User: The target is a bacterial KTSC domain-containing protein: MERQPVNSTNLISVGYDEDSSTLEVEFKTGVYRYYNVPAFEYERLMAANSHGVYFNANIRDNYPSERA

The starting antibody Fv, numbered sequentially along each chain, is: VH: EVQLVQSGAEVKKPGESLKISCKGSGYTFAYYYIGWVRQMPGKGLEWMGIIQPYNSKTRYSPSFQGQVTISADKSITTAYLQWSSLKASDTAMYYCARASESGSYILAYWGQGTLVTVSS VL: DIVMTQTPLSSPVTLGQPASISCRSSQSLVDSFGQTWLSWLQQRPGQPPRLLIYKASNRFSGVPDRFSGSGAGTDFTLKISRVEAEDVGVYYCMQTLQLPTTFGGGTKVEIK

Advisor: All structures and binding outcomes here are computed predictions, not measurements.

User: Can I order glutamate in place of H:Gln52, asparagine in place of H:Ser104 and phenylalanine in place of L:Trp37 without losing binding?

Advisor: With H: and L: marking the binder's chains and target residues unprefixed, H:Gln52 contacts Pro38 and Ala39, H:Ser104 grazes Asn36, Asn62 and Tyr63, and L:Trp37 rests against Asn62, Tyr63 and Pro64. No, predicted binding drops. No reliable complex emerges to explain why.

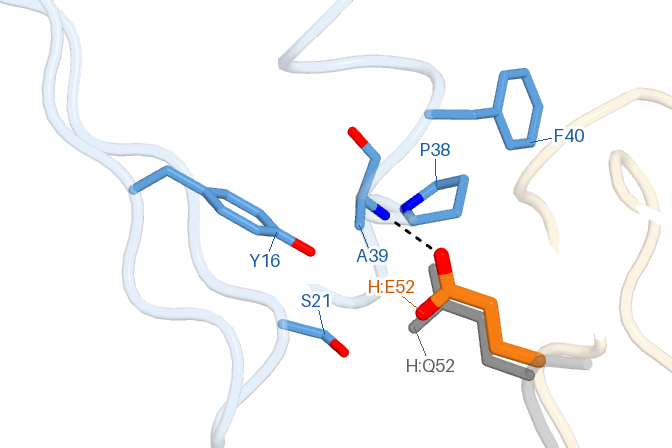
Glutamate (orange) in place of H:Gln52 (gray), near target residues Pro38 and Ala39 (blue). Dashes in these pictures mark polar contacts in a single prediction; the discussion ignores those that don't recur across predictions.

User: L:Phe33 lies against Tyr32, Tyr34 and Ser65. Is binding diminished with asparagine in its place?

Advisor: No, predicted binding is enhanced, and this variant becomes the baseline. Asparagine hydrogen-bonds to Arg60, Asp61 and, through its backbone, Ser65. Polar partners apparently reward this position more than aromatic packing does.

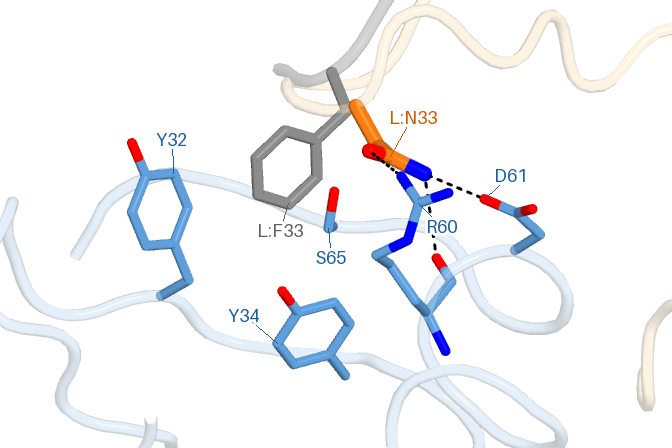
Asparagine in place of L:Phe33, near Arg60, Asp61 and Ser65.

User: Does combining leucine in place of H:Tyr31, histidine in place of H:Glu101 and aspartate in place of L:Ser32 weaken or strengthen association?

Advisor: H:Tyr31 touches Phe40, H:Glu101 has no steady partner, and L:Ser32 hydrogen-bonds to Ser65 and Glu66. The combination greatly weakens predicted association, leaving no dependable pose. Aspartate might repel Glu66, but its effect isn't isolated.

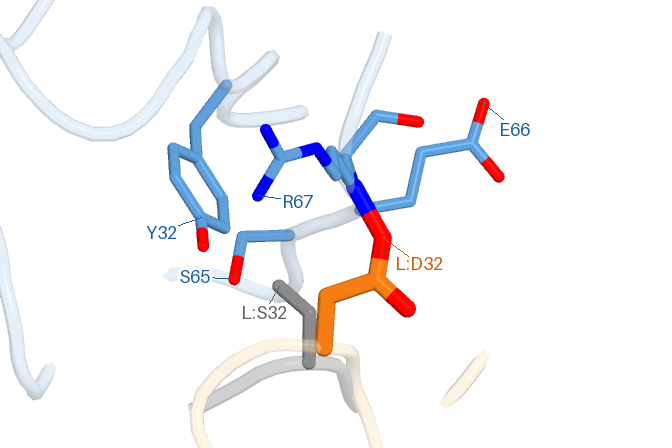
Aspartate in place of L:Ser32, near Ser65 and Glu66.

User: L:Gln35 grazes Asp61. Say whether threonine in its place raises binding.

Advisor: It doesn't; predicted binding is about flat, so the baseline stays. Threonine also only brushes Asp61, probably exchanging one marginal contact for another.

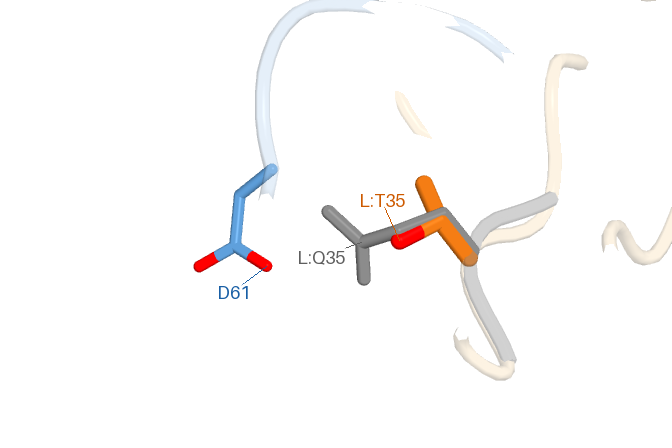
Threonine in place of L:Gln35, near Asp61.

User: Weaker or stronger: tyrosine in place of L:Ser32 with lysine in place of L:Asn33? Both current residues hydrogen-bond around Ser65.

Advisor: Weaker, in the prediction. Tyrosine reaches Arg67 but retains only the backbone-to-backbone hydrogen bond with Ser65. Lysine loses asparagine's bonds and sits near the like-charged Arg60. Either edit could be responsible.

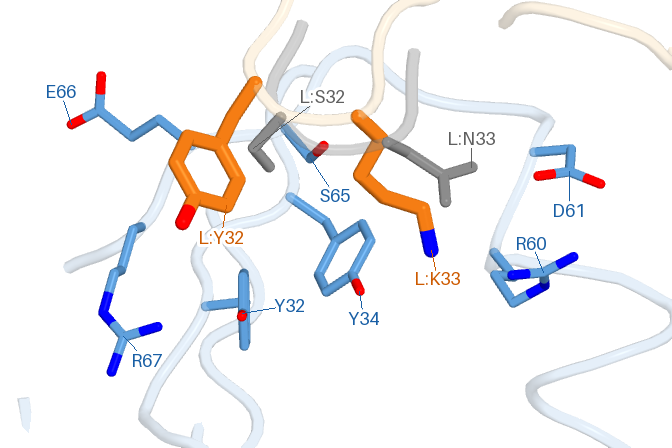
Tyrosine in place of L:Ser32 and lysine in place of L:Asn33, near Arg60, Ser65 and Arg67.

User: Does tryptophan in place of H:Gln52, with lysine in place of L:Ser32, impair binding?

Advisor: The glutamine contacts Pro38 and Ala39, the serine Tyr32, Ser65 and Glu66. Yes, predicted binding is severely impaired. No trustworthy pose remains, so crowding by the larger side chains is only a guess.

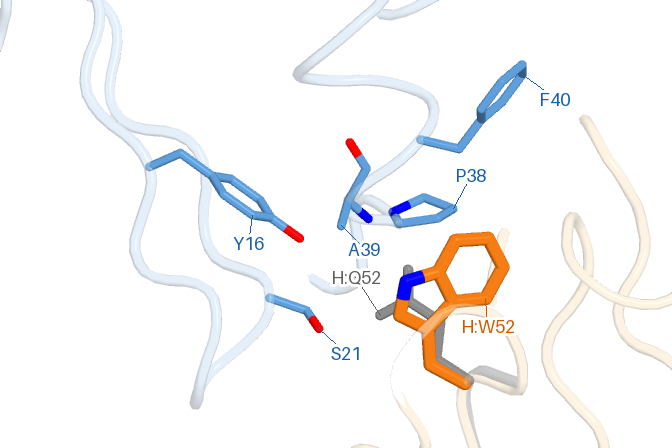
Tryptophan in place of H:Gln52, overlaid on the baseline pose near Pro38 and Ala39.

User: Can I safely order tryptophan in place of H:Tyr31, methionine in place of H:Gln52 and serine in place of L:Trp37?

Advisor: The heavy-chain pair covers Pro38 through Phe40, and L:Trp37 covers Asn62 through Pro64. No, binding is expected to fall sharply, and the binder can't be placed reliably. Losing the light-chain ring may contribute.

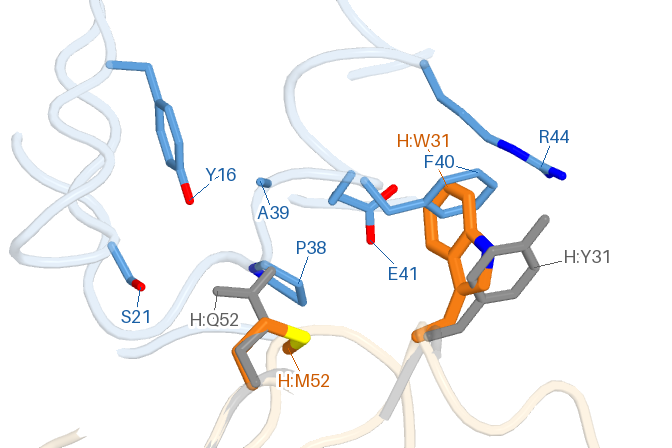
Tryptophan in place of H:Tyr31 and methionine in place of H:Gln52, overlaid on the baseline pose near Pro38 and Phe40.

User: Is binding diminished with valine in place of H:Tyr33 and asparagine in place of L:Gln35?

Advisor: The tyrosine bonds to Asn36's backbone and touches Pro38; the glutamine skims Asp61. No, predicted binding improves, making this the baseline. Valine scarcely reaches Pro38, but asparagine hydrogen-bonds to Asp61, which L:Trp37 now also touches. The shorter amide may fit better, though both edits arrive together.

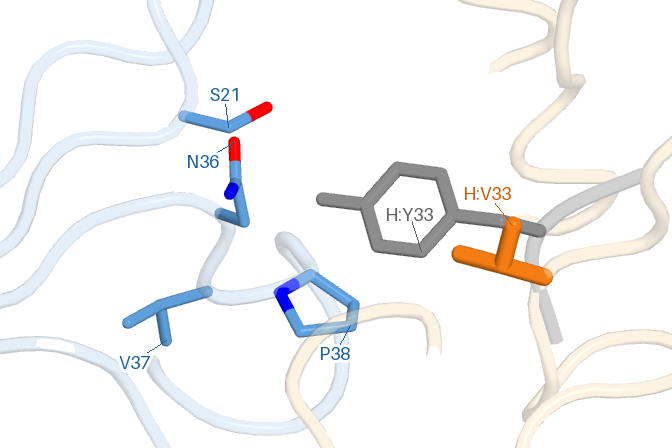
Valine in place of H:Tyr33, near Asn36 and Pro38.

User: Take phenylalanine in place of H:Tyr31, arginine in place of H:Tyr105 and threonine in place of L:Ser32. Does association weaken or strengthen?

Advisor: The tyrosines touch Phe40 and Asn36 respectively, while the serine bonds to Ser65 and Glu66. Modelled association weakens greatly. The Phe40 and Asn36 contacts persist, and threonine loses the bond to Glu66's backbone, which hardly explains so large a drop.

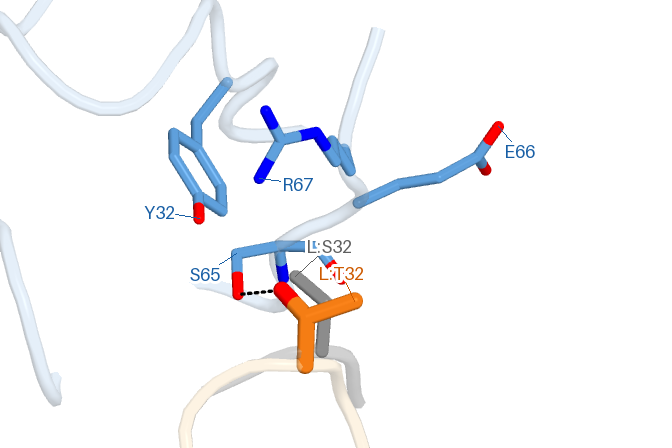
Threonine in place of L:Ser32, near Ser65 and Glu66.

User: H:Val33 just brushes Pro38. Say whether restoring tyrosine in its place raises binding.

Advisor: It doesn't; predicted binding is roughly level, and valine stays. Tyrosine regains its Asn36 and Pro38 contacts without evident benefit, suggesting that L:Asn35 drives the earlier gain.

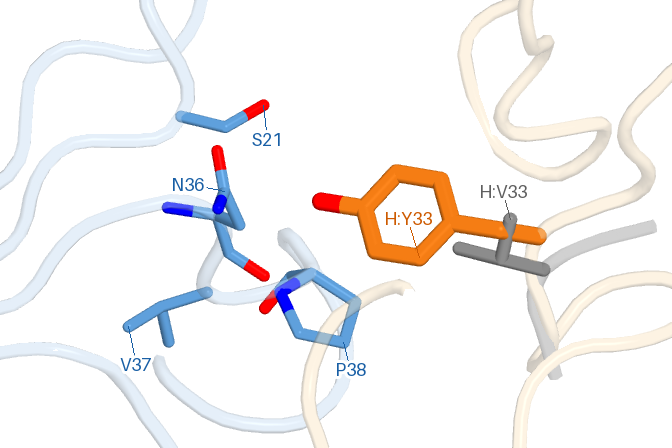
Tyrosine in place of H:Val33, near Asn36 and Pro38.

User: Weaker or stronger: valine in place of H:Tyr31, glutamate in place of H:Gln52 and asparagine in place of H:Tyr105?

Advisor: The tyrosines meet Phe40 and Asn36; the glutamine contacts Ser21, Pro38 and Ala39. Stronger, by prediction, so all three join the baseline. Valine and asparagine preserve the tyrosines' contacts. Glutamate gives up Ser21 but hydrogen-bonds to the backbones of both Ala39 and Phe40, plausibly because carboxylates suit exposed amide groups at a helix's start. No edit earns sole credit, and the first variant fares worse with this same glutamate among different edits.

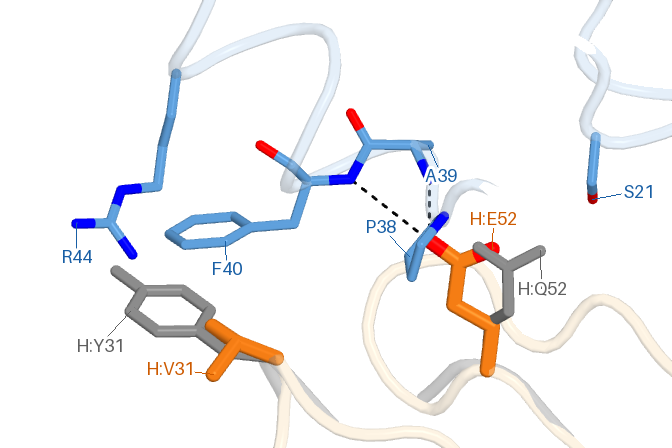
Glutamate in place of H:Gln52 and valine in place of H:Tyr31, near Ala39 and Phe40.

User: Does tyrosine in place of H:Glu101, with arginine in place of L:Ser32, impair binding?

Advisor: The glutamate grazes Asn62, and the serine bonds to Ser65 and Glu66. Yes, predicted binding suffers badly. Tyrosine makes only glancing contacts, while arginine sheds most of serine's hydrogen bonds and approaches Arg67, probably adding repulsion. H:Glu52 also loses its Phe40 bond.

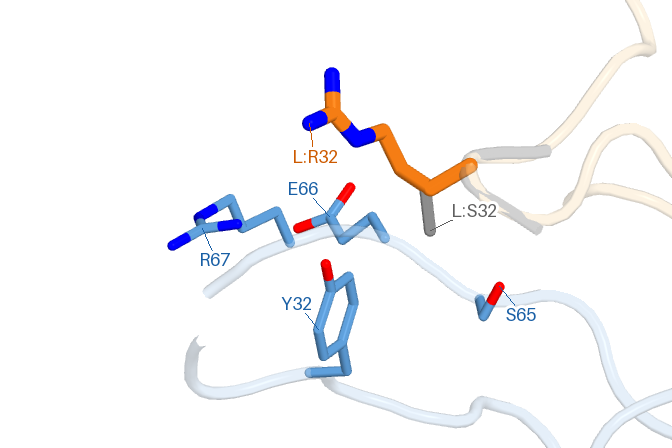
Arginine in place of L:Ser32, near Ser65 and Arg67.

User: Since H:Glu101 only skims Asn62, can I order isoleucine in its place without worry?

Advisor: No, binding is predicted to drop. Isoleucine skims Asn62 too, but H:Glu52 again loses its bond to Phe40's backbone, hinting at an indirect effect.

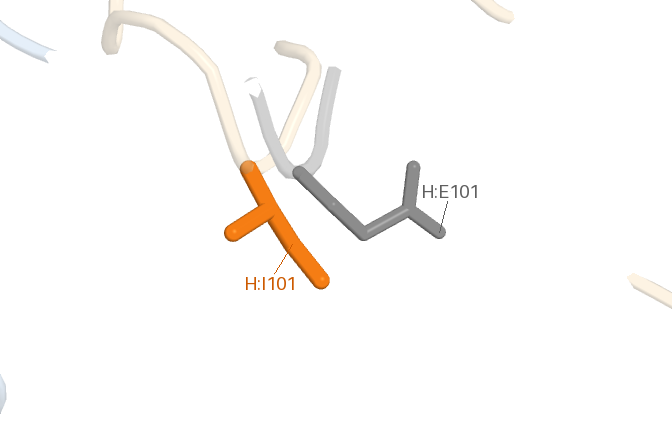
Isoleucine in place of H:Glu101, with no target residue close enough to draw.

User: L:Trp37 now spans Asp61 through Pro64. Is binding diminished with serine in its place as the only edit?

Advisor: Yes, predicted binding is greatly diminished, with no credible pose. Serine is probably too small to replace the ring's broad packing surface.

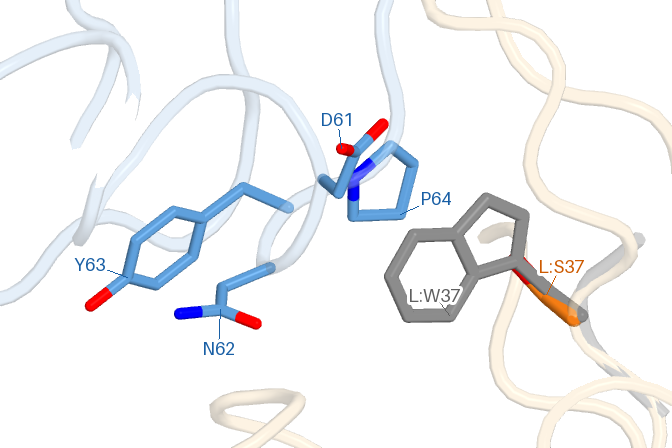
Serine in place of L:Trp37, overlaid on the baseline pose near Asp61 through Pro64.

User: L:Asp31 touches Pro64 and hydrogen-bonds to Ser65's backbone and side chain. Does tyrosine in its place weaken or strengthen association?

Advisor: It sharply weakens predicted association, and the binder's placement becomes uncertain. A bulky ring presumably cannot reproduce the compact carboxylate's bonds.

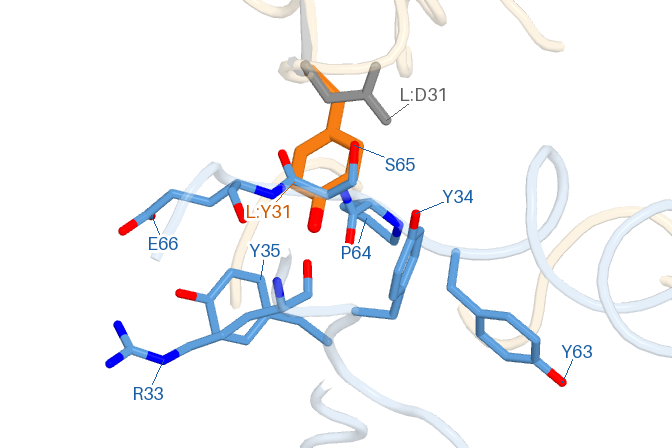
Tyrosine in place of L:Asp31, overlaid on the baseline pose near Pro64 and Ser65.

User: Say whether tyrosine in place of H:Gly103, with leucine in place of H:Asn105, raises binding.

Advisor: The glycine brushes Asn62, and the asparagine rests against Asn36. The pair lowers predicted binding. Tyrosine settles against Asn62 and Tyr63 and leucine keeps Asn36, but H:Ser104 loses contact with Tyr63. The loop may need glycine's flexibility, though neither edit is isolated.

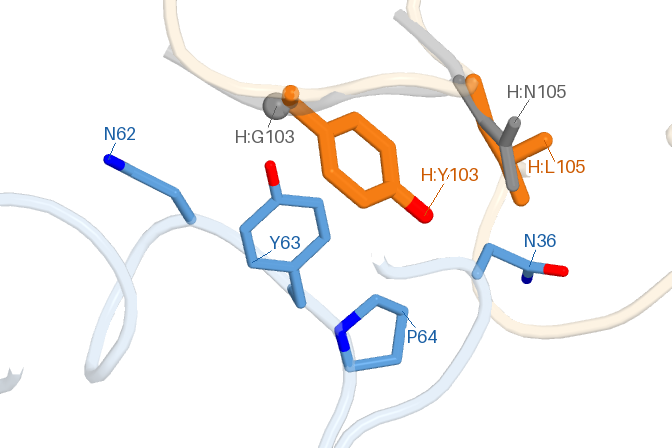
Tyrosine in place of H:Gly103 and leucine in place of H:Asn105, near Asn36, Asn62 and Tyr63.

User: Which design is best overall, and what does this target want?

Advisor: The baseline carrying H:Val31, H:Val33, H:Glu52, H:Asn105, L:Asn33 and L:Asn35 is predicted to bind far better than the start: VH: EVQLVQSGAEVKKPGESLKISCKGSGYTFAVYVIGWVRQMPGKGLEWMGIIEPYNSKTRYSPSFQGQVTISADKSITTAYLQWSSLKASDTAMYYCARASESGSNILAYWGQGTLVTVSS VL: DIVMTQTPLSSPVTLGQPASISCRSSQSLVDSNGNTWLSWLQQRPGQPPRLLIYKASNRFSGVPDRFSGSGAGTDFTLKISRVEAEDVGVYYCMQTLQLPTTFGGGTKVEIK

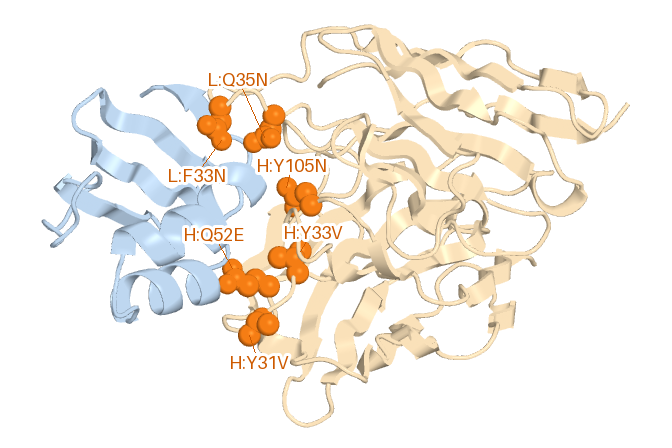
The final complex, with the target pale blue, the binder pale orange and side chains differing from the start as orange spheres.

Along the target's stretch from Arg60 to Glu66, the predictions favor compact hydrogen-bonding side chains (L:Asp31, L:Ser32, L:Asn33 and L:Asn35) beside the broad ring of L:Trp37. Single edits support L:Asp31, L:Asn33 and L:Trp37 most directly.

On the heavy chain, they favor H:Glu52 at the backbone of Ala39 and Phe40, hydrophobic H:Val31 against Phe40 and polar H:Asn105 against Asn36, though only as a set. The unedited H:Tyr54, H:Asn55 and H:Lys57 add hydrogen bonds to Glu43, Glu18 and Asp19 respectively. Tyrosine serves about as well as H:Val33.

The predictions argue against shrinking L:Trp37, putting a ring in place of L:Asp31, or making H:Glu101 hydrophobic. Less certainly, because those edits come in combinations, they disfavor replacing L:Ser32, enlarging H:Gly103, and placing positive charge near Arg60 or Arg67.